Minibinder design against a cyanobacterial PIN domain protein

The starting design was a helical minibinder of 79 residues that rested its first and third helices against a PIN domain-containing protein from Cyanophyceae. All structures and outcomes here were computed, and none was checked by experiment.

Target sequence: MKAIFADTFYWIALINSRDTWHLRAIEVSQELSNSPLIISDGIIDELFAYSSKRGDLMRLKVSELYKIFLKDPNIQIIFYTPEIRQKGIDLYEQRPDKGYSLVDCISMVIMKEIGISEVLTNDKHFAQEGFTILFPE

Starting binder: MTEAERILEEVKGNGRKLAALIIENIPEESKEKFEEILKDFNDTVAEIYSTYPNLTEDADDLISFYQMLMNRYVKRKEQ

Structure prediction before any mutation:
């Protein structure tokens, strides 16, 4: 099975039942139940930032997701190294007219280094860099 | 803490206990414990529905979340 990068968008869509993409994310999660997923430190931090002011239940769900990330053998966490972070910053600087976040830049670096091309996101920034987004509009 | 806040905290606590077993595919030696926790979860949810209707949306949200986890991690025997 080819691995797939799971962007913050995907996890938010799964846990927020009012997210426009919620039902689609549920379907995708069932189709991918045996697929290897890759996430990073940055994705985890974005999820906790997202939930922090959205009430006790959203905070609970993100905490439960983190426990899942640690235990699910199909989910691999890539931890930032100084090298990976610097490569992400280099990409950020090389695209001064794009609105890429540093987390997105580092995600793209990780995907290139691991050799994966598919990402669970609707963010066209990934498509602009030649990746296949799995939530197209 | 209001009584409504207390019961919601109980539902969340029961949910955390369920999740800990769900992500391990409910080990055989834990099946009786799982059913006991599930009963406690259902009982506290039922109290919300009957006594604290302003929290029914929160209860529904928690049920959906743990059902999603059940569907992903708890394997069923297939024919």
């Amino acid at each position: 099975m080819k691995a797939i990068f799971a962007d913050t968008f995907y996890w938010i869509a799964l846990i927020n039942s009012r997210d426009t993409w919620h039902l689609r994310a549920i379907e995708v999660s069932q189709e991918l139940s045996n697929s290897p997923l890759i996430i990073s430190d940055g994705i985890i931090d974005e999820l906790f930032a997202y939930s922090s002011k959205r009430g006790d239940l959203m905070r609970l769900k993100v905490s439960e997701l983190y426990k899942i990330f640690l235990k699910d053998p199909n989910i691999q966490i890539i931890f930032y190294t100084p090298e990976i972070r610097q490569k992400g910053i280099d990409l950020y600087e090389q695209r001064p007219d794009k609105g890429y976040s540093l987390v997105d830049c580092i995600s793209m670096v990780i995907m290139k280094e691991i050799g994966i091309s598919e990402v669970l996101t609707n963010d066209k920034h990934f498509a602009q860099e030649g990746f296949t987004i799995l939530f197209p509009e | 803490m209001t009584e409504a806040e207390r019961i919601l905290e109980e539902v969340k606590g029961n949910g955390r206990k369920l999740a800990a077993l769900i992500i391990e595919n409910i080990p055989e030696e834990s099946k009786e414990k799982f059913e006991e926790i599930l009963k406690d979860f259902n009982d506290t949810v039922a109290e919300i529905y009957s006594t604290y209707p302003n929290l029914t949306e929160d209860a529904d949200d928690l049920i959906s979340f743990y059902q999603m986890l059940m569907n992903r991690y708890v394997k069923r025997k297939e024919q």

From binder helix 1, Lys12 formed a salt bridge with target Asp56, and Ile23 lay against target Ile68 and Lys71. Helix 3 supplied most other contacts, including salt bridges from Glu57, Asp61 and Arg72 to target Arg18, Lys61 and Asp72, respectively. Each mutant was made from the best binder so far, the incumbent, and compared with it.

Mutant 1. Changing isoleucine 23 to arginine, in helix 1, reduced predicted binding. The arginine kept the contact with target Ile68 and formed a salt bridge with target Glu64, but left target Lys71 and brought a positive charge near target Lys67. Repulsion and a poorer nonpolar fit probably outweighed the new bridge.

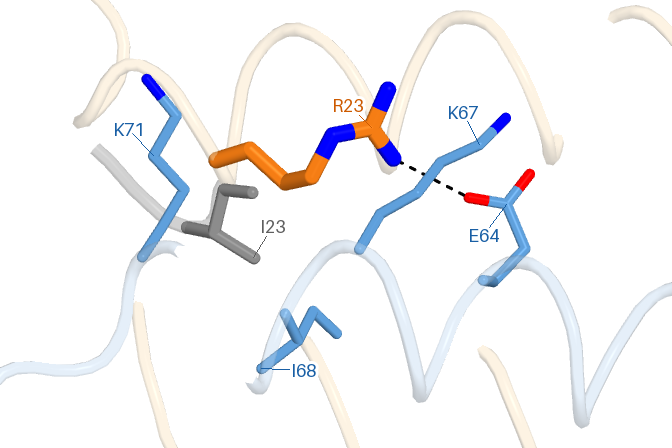
Isoleucine 23 to arginine, with the old side chain gray, the new one orange and target Glu64, Lys67, Ile68 and Lys71 blue. In every panel, a dashed line is a polar contact in that particular model; some don't hold up in repeat predictions, and the text doesn't count them.

Mutant 2. Aspartate 61 to isoleucine and tyrosine 66 to glycine, both in helix 3, ranked far lower, with no reliable pose. Asp61 had paired with target Lys61, while Tyr66 had only grazed target Leu60 and Glu64. Either losing the charge pair or putting flexible glycine in a helix could have been responsible.

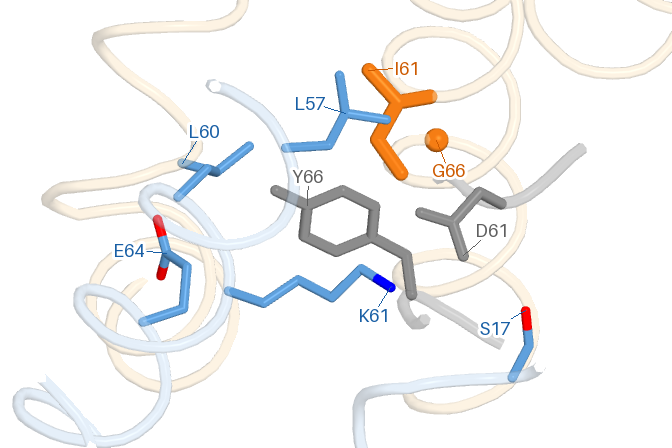
Aspartate 61 to isoleucine and tyrosine 66 to glycine, overlaid on the earlier pose with target Ser17, Leu57, Leu60, Lys61 and Glu64.

Mutant 3. With leucine 8 to alanine and isoleucine 23 to methionine, the binder came out far behind in the prediction and could not be placed confidently. Leu8 had made no steady target contact, whereas Ile23 had covered target Ile68 and Lys71. The effects of the two mutations could not be separated.

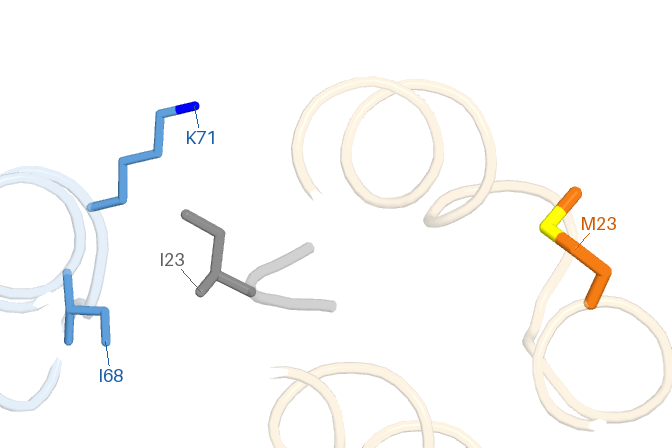
Isoleucine 23 to methionine, overlaid on the earlier pose beside target Ile68 and Lys71.

Mutant 4. Glutamate 57 to proline with aspartate 61 to asparagine was far inferior by the score and left the pose uncertain. The two helix 3 acids had paired with target Arg18 and Lys61. Neither replacement was charged, and proline may also have disturbed the helix.

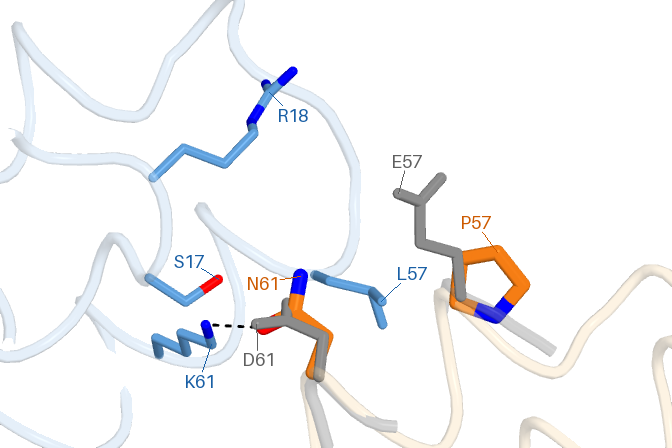
Glutamate 57 to proline and aspartate 61 to asparagine, with target Ser17, Arg18, Leu57 and Lys61.

Mutant 5. Lysine 12 to leucine was predicted to bind far more weakly, and no dependable pose emerged. The helix 1 lysine had laid its carbon chain on target Leu57 and Leu60 and paired its tip with target Asp56. Leucine offered only the nonpolar part, suggesting that the charge mattered.

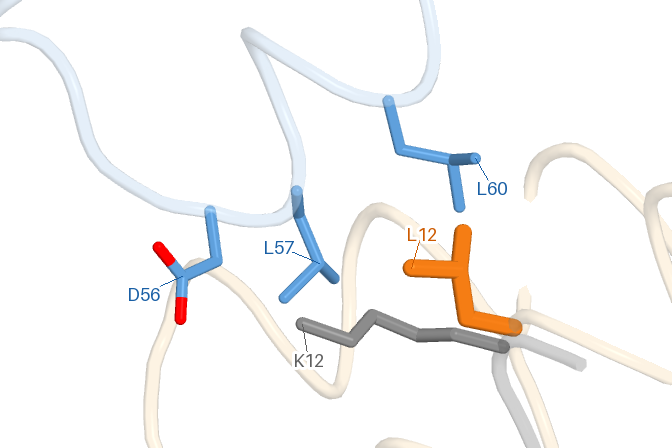
Lysine 12 to leucine, overlaid on the earlier pose with target Asp56, Leu57 and Leu60.

Mutant 6. Methionine 68 to phenylalanine, in helix 3, ranked higher and became the incumbent. Both side chains touched target Leu14 and Ile26, so the larger, stiffer ring probably filled that nonpolar patch better. Elsewhere, binder Leu8 reached target Leu57, and binder Asp58 moved from that leucine to pair with target Arg18.

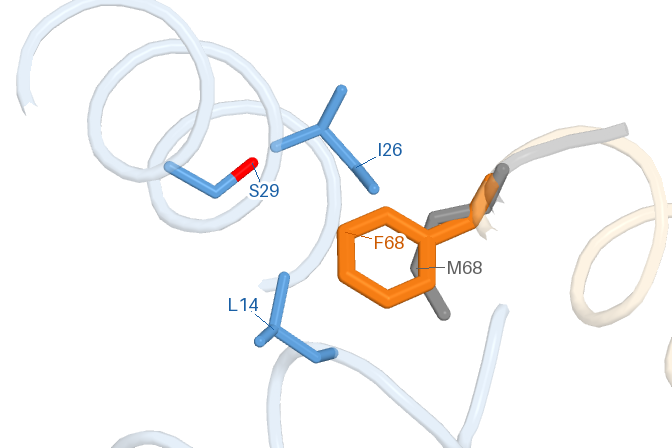
Methionine 68 to phenylalanine, with target Leu14, Ile26 and Ser29.

Mutant 7. Asparagine 25 to tyrosine and proline 27 to valine together improved predicted binding, and both were carried forward. These helix 1 positions had no steady target contact before or after, so any effect was presumably indirect. Binder Leu62 and Tyr66 settled against target Leu60 and Glu64, respectively, while the salt bridges to target Arg18 disappeared.

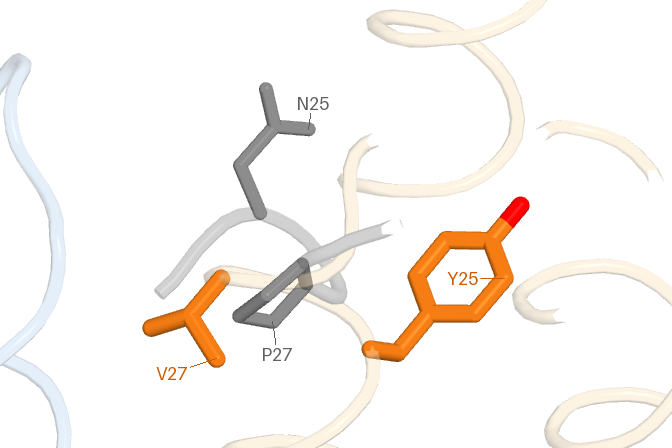
Asparagine 25 to tyrosine and proline 27 to valine, with the old binder overlaid on the new pose and no target residue near enough to draw.

Mutant 8. Arginine 76 to glutamate, late in helix 3, came out behind in the prediction. The arginine had formed a salt bridge with target Asp72 and a hydrogen bond to the backbone of target Ser33. Glutamate lost both and faced Asp72 with a like charge, which its hydrogen bond to target Asn74 apparently did not offset.

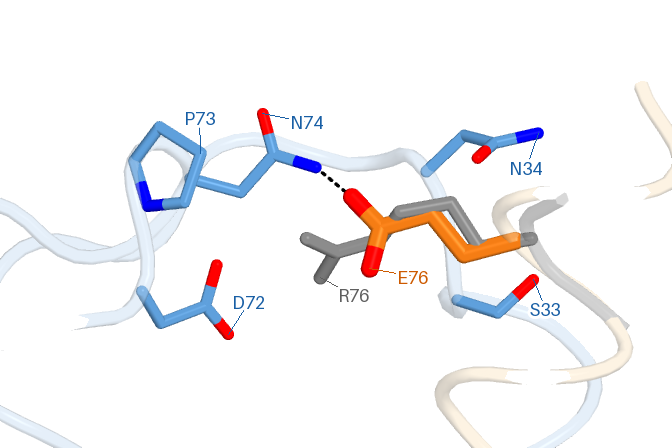
Arginine 76 to glutamate, with target Ser33, Asn34, Asp72, Pro73 and Asn74.

Mutant 9. Isoleucine 23 to arginine, now on the current incumbent, ranked far lower. Arginine again paired with target Glu64 at the price of approaching target Lys67. Binder Leu8, Leu62 and Tyr66 also lost the packing they had recently gained, which may have added to the cost.

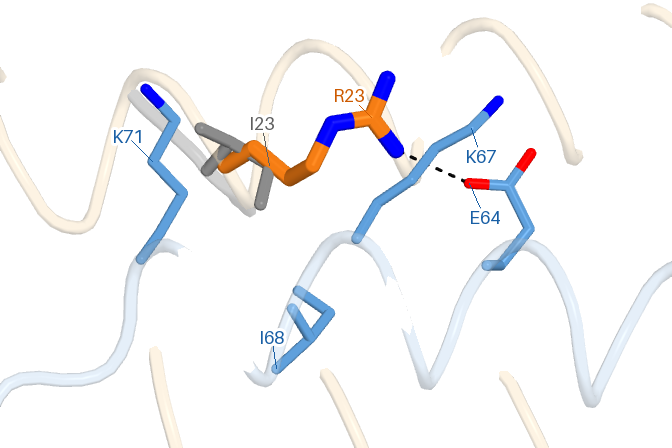
Isoleucine 23 to arginine, with target Glu64, Lys67, Ile68 and Lys71.

Mutant 10. Tyrosine 66 to phenylalanine was superior by the score and gave a new incumbent. Both rings lay against target Glu64, so the hydroxyl seemed dispensable, and removing it may have avoided burying a polar group. Binder Val11 and Arg16 gained packing on target Leu57 and Leu60, respectively, and binder Glu57 recovered its bridge to target Arg18.

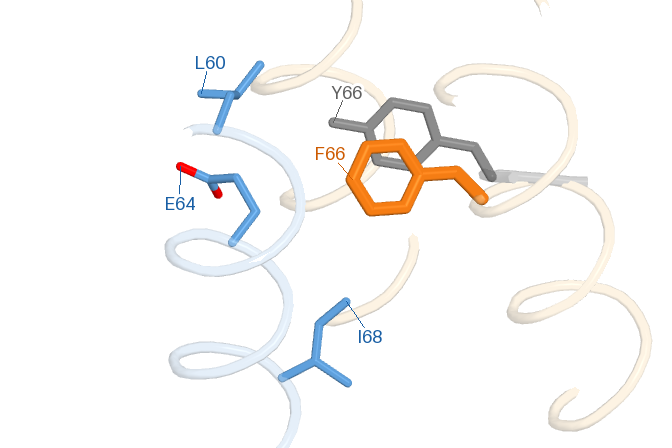
Tyrosine 66 to phenylalanine, with target Leu60, Glu64 and Ile68.

Mutant 11. On this background, isoleucine 23 to arginine sharply reduced predicted binding. Arginine kept the isoleucine's contacts with target Lys67, Ile68 and Lys71 and added the bridge to target Glu64. However, its charge again sat near Lys67, and neighbouring binder Ile22 came off target Ile68. Touching the same residues was evidently not enough.

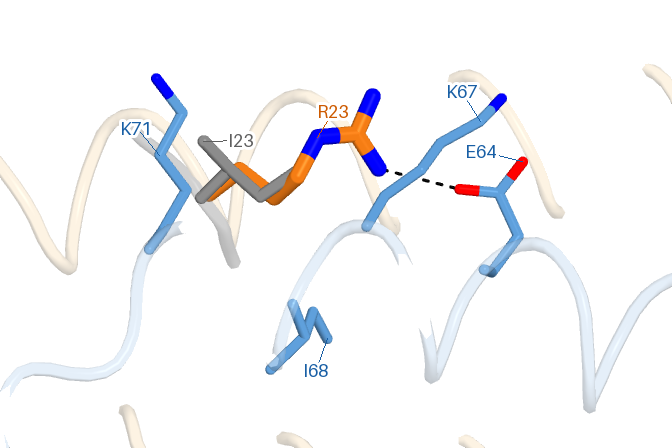
Isoleucine 23 to arginine, with target Glu64, Lys67, Ile68 and Lys71.

Mutant 12. Pairing isoleucine 23 to arginine with lysine 75 to arginine left the binder far behind in the prediction. Position 75, in helix 3, had no steady target contact with either residue. Arg23 behaved as before beside target Glu64 and Lys67, and its earlier results made it the likely cause.

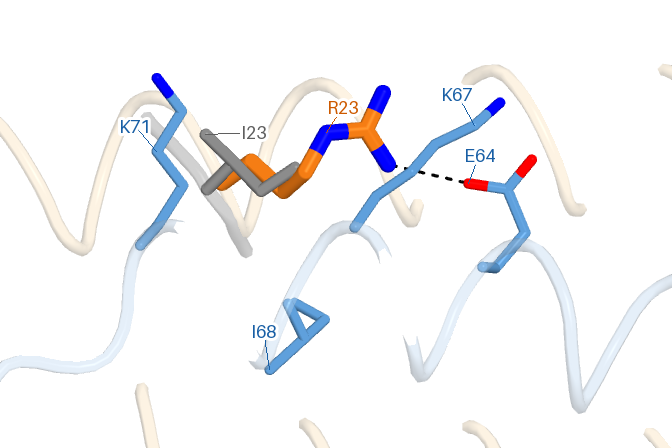
Isoleucine 23 to arginine, with target Glu64, Lys67, Ile68 and Lys71.

Mutant 13. Leucine 69 to isoleucine left predicted binding essentially unchanged, and the incumbent stayed. This helix 3 leucine had only brushed target Leu65 and Ile68, and isoleucine brushed Ile68 alone. So light a contact seemed to tolerate either shape.

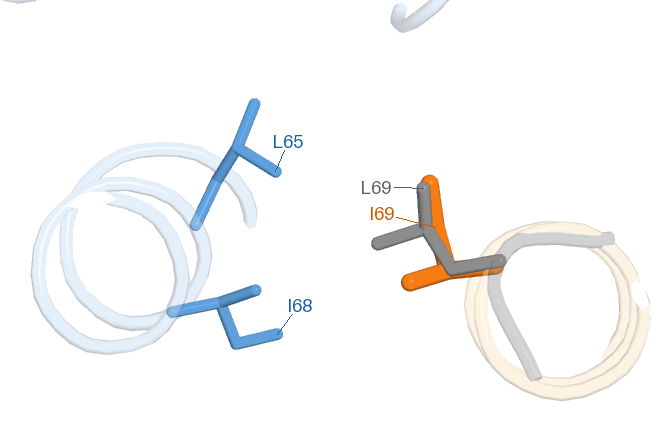
Leucine 69 to isoleucine, with target Leu65 and Ile68.

Mutant 14. Glutamate 29 to proline, in a binder loop, was inferior by the score. Neither residue made steady contact with the target. Proline may have altered the loop and shifted helix 1, since binder Val11 and Lys12 left target Leu57 and binder Ile22 left target Ile68.

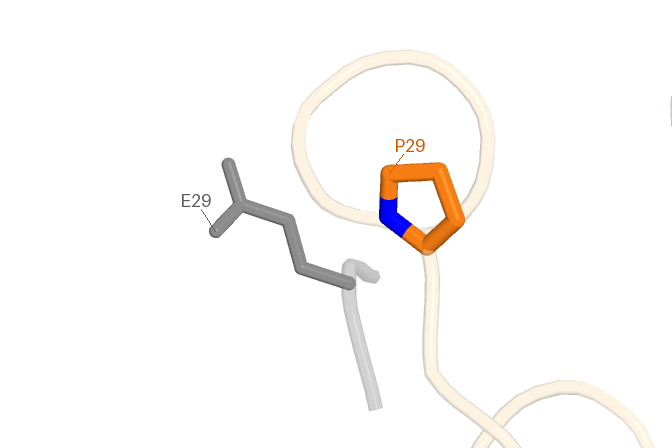
Glutamate 29 to proline, with the old binder overlaid on the new pose and no target residue near enough to draw.

Mutant 15. Alanine 20 to lysine ranked about level with the incumbent and was not kept. Neither side chain engaged the target from this helix 1 position, and the rest of the interface held.

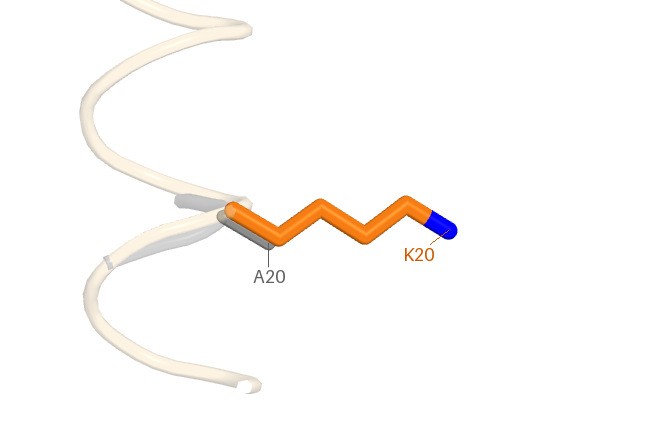
Alanine 20 to lysine, with no target residue near enough to draw.

Mutant 16. Glutamate 57 to proline plus arginine 76 to glutamate was predicted to bind much more weakly. The original residues had paired with target Arg18 and Asp72, and neither replacement held a steady contact. Binder Lys12 also lost its bridge to target Asp56. Glu76 alone had been harmful on an earlier incumbent, but the proline's share was unknown.

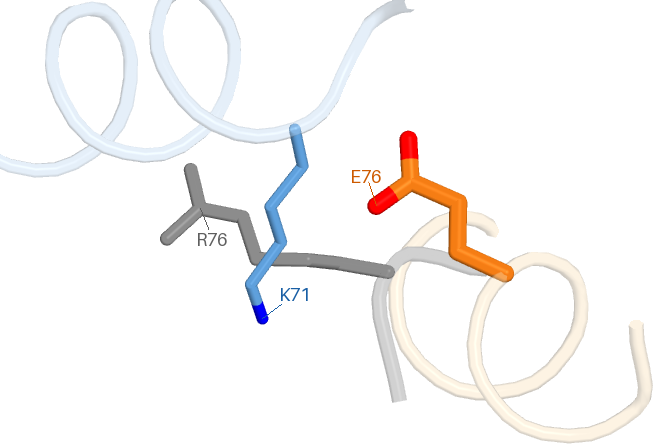
Arginine 76 to glutamate near target Lys71, with the old binder overlaid on the new pose.

Mutant 17. Aspartate 58 to glutamate with alanine 59 to glutamine came out about even in the prediction, and neither was retained. In helix 3, position 58 gave up its salt bridge with target Arg18, while Gln59 packed against target Leu57, which alanine had scarcely reached. The changes may have cancelled, or both may have mattered little.

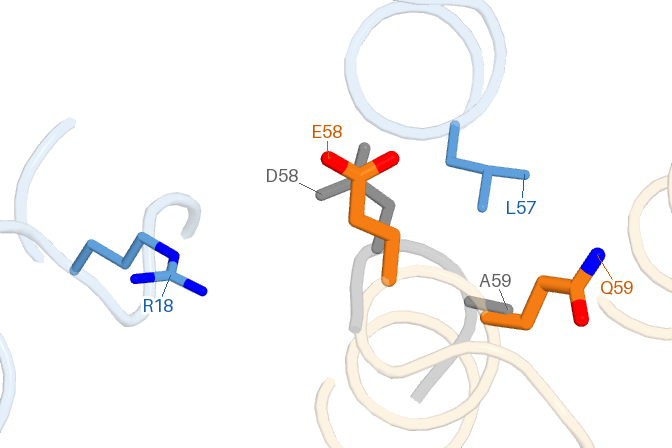
Aspartate 58 to glutamate and alanine 59 to glutamine, with target Arg18 and Leu57.

Mutant 18. Glycine 15 to aspartate and phenylalanine 65 to tyrosine ranked far lower, without a credible pose. Gly15, in helix 1, had just reached target Leu60, and Phe65, in helix 3, had nestled among target Leu14, Ile15, Lys61 and Leu65. Both mutations added polar bulk near nonpolar surface, so either could have been at fault.

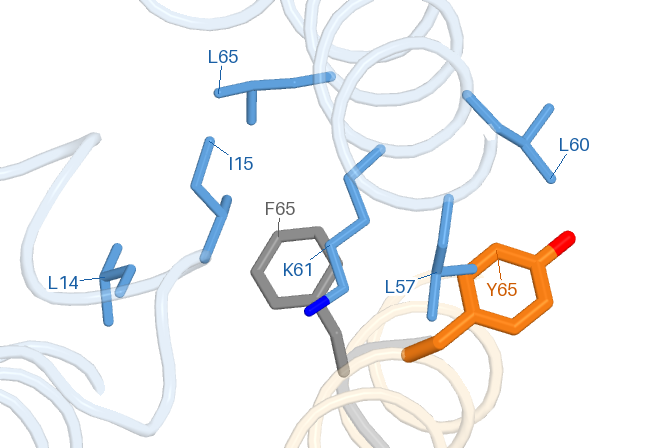
Phenylalanine 65 to tyrosine, with target Leu14, Ile15, Leu57, Leu60, Lys61 and Leu65.

Mutant 19. Leucine 8 to histidine made no clear difference to predicted binding and was not adopted. Histidine preserved the leucine's packing on target Leu57 and added a hydrogen bond to target Asp56, perhaps only enough to repay the loss of nonpolar character.

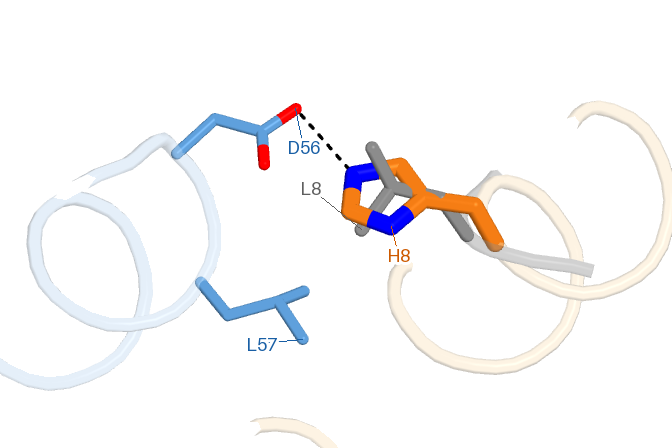
Leucine 8 to histidine, with target Asp56 and Leu57.

The best design overall was mutant 10, which ranked far higher than the start and had a confidently predicted interface. It carried asparagine 25 to tyrosine, proline 27 to valine, tyrosine 66 to phenylalanine and methionine 68 to phenylalanine.

Final binder: MTEAERILEEVKGNGRKLAALIIEYIVEESKEKFEEILKDFNDTVAEIYSTYPNLTEDADDLISFFQFLMNRYVKRKEQ

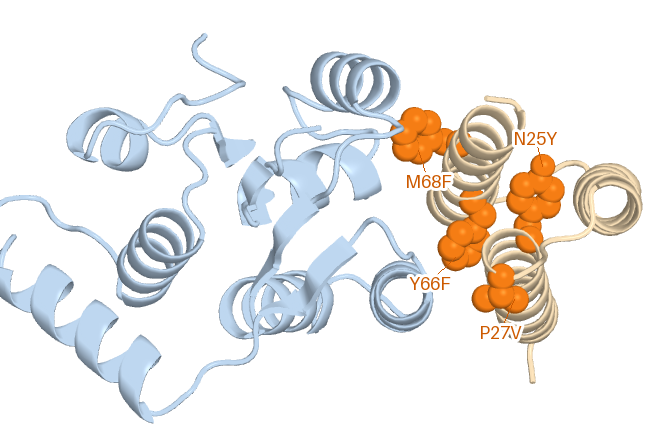
The final complex, with the target pale blue, the binder pale orange and side chains that differ from the start as orange spheres.

The predictions favored a nonpolar centre on the binder. Phe68 covered target Leu14 and Ile26, Phe66 lay against target Glu64, and Ile23 rested on target Lys67, Ile68 and Lys71. Binder Phe65 sat among target Leu14, Ile15, Lys61 and Leu65, although it was never varied alone.

Around that centre they favored complementary charges, most clearly binder Lys12 against target Asp56 and binder Arg76 against target Asp72. Binder Glu57 and Asp61 met target Arg18 and Lys61, but the evidence for these acids came only from double mutants. Binder positions 8, 20, 58, 59 and 69 tolerated the substitutions tried.

The predictions argued against leucine at binder position 12, glutamate at 76 and proline at 29. Most consistently, they disfavored arginine at 23, where a new salt bridge never made up for replacing a nonpolar side chain with a positive one beside target Lys67.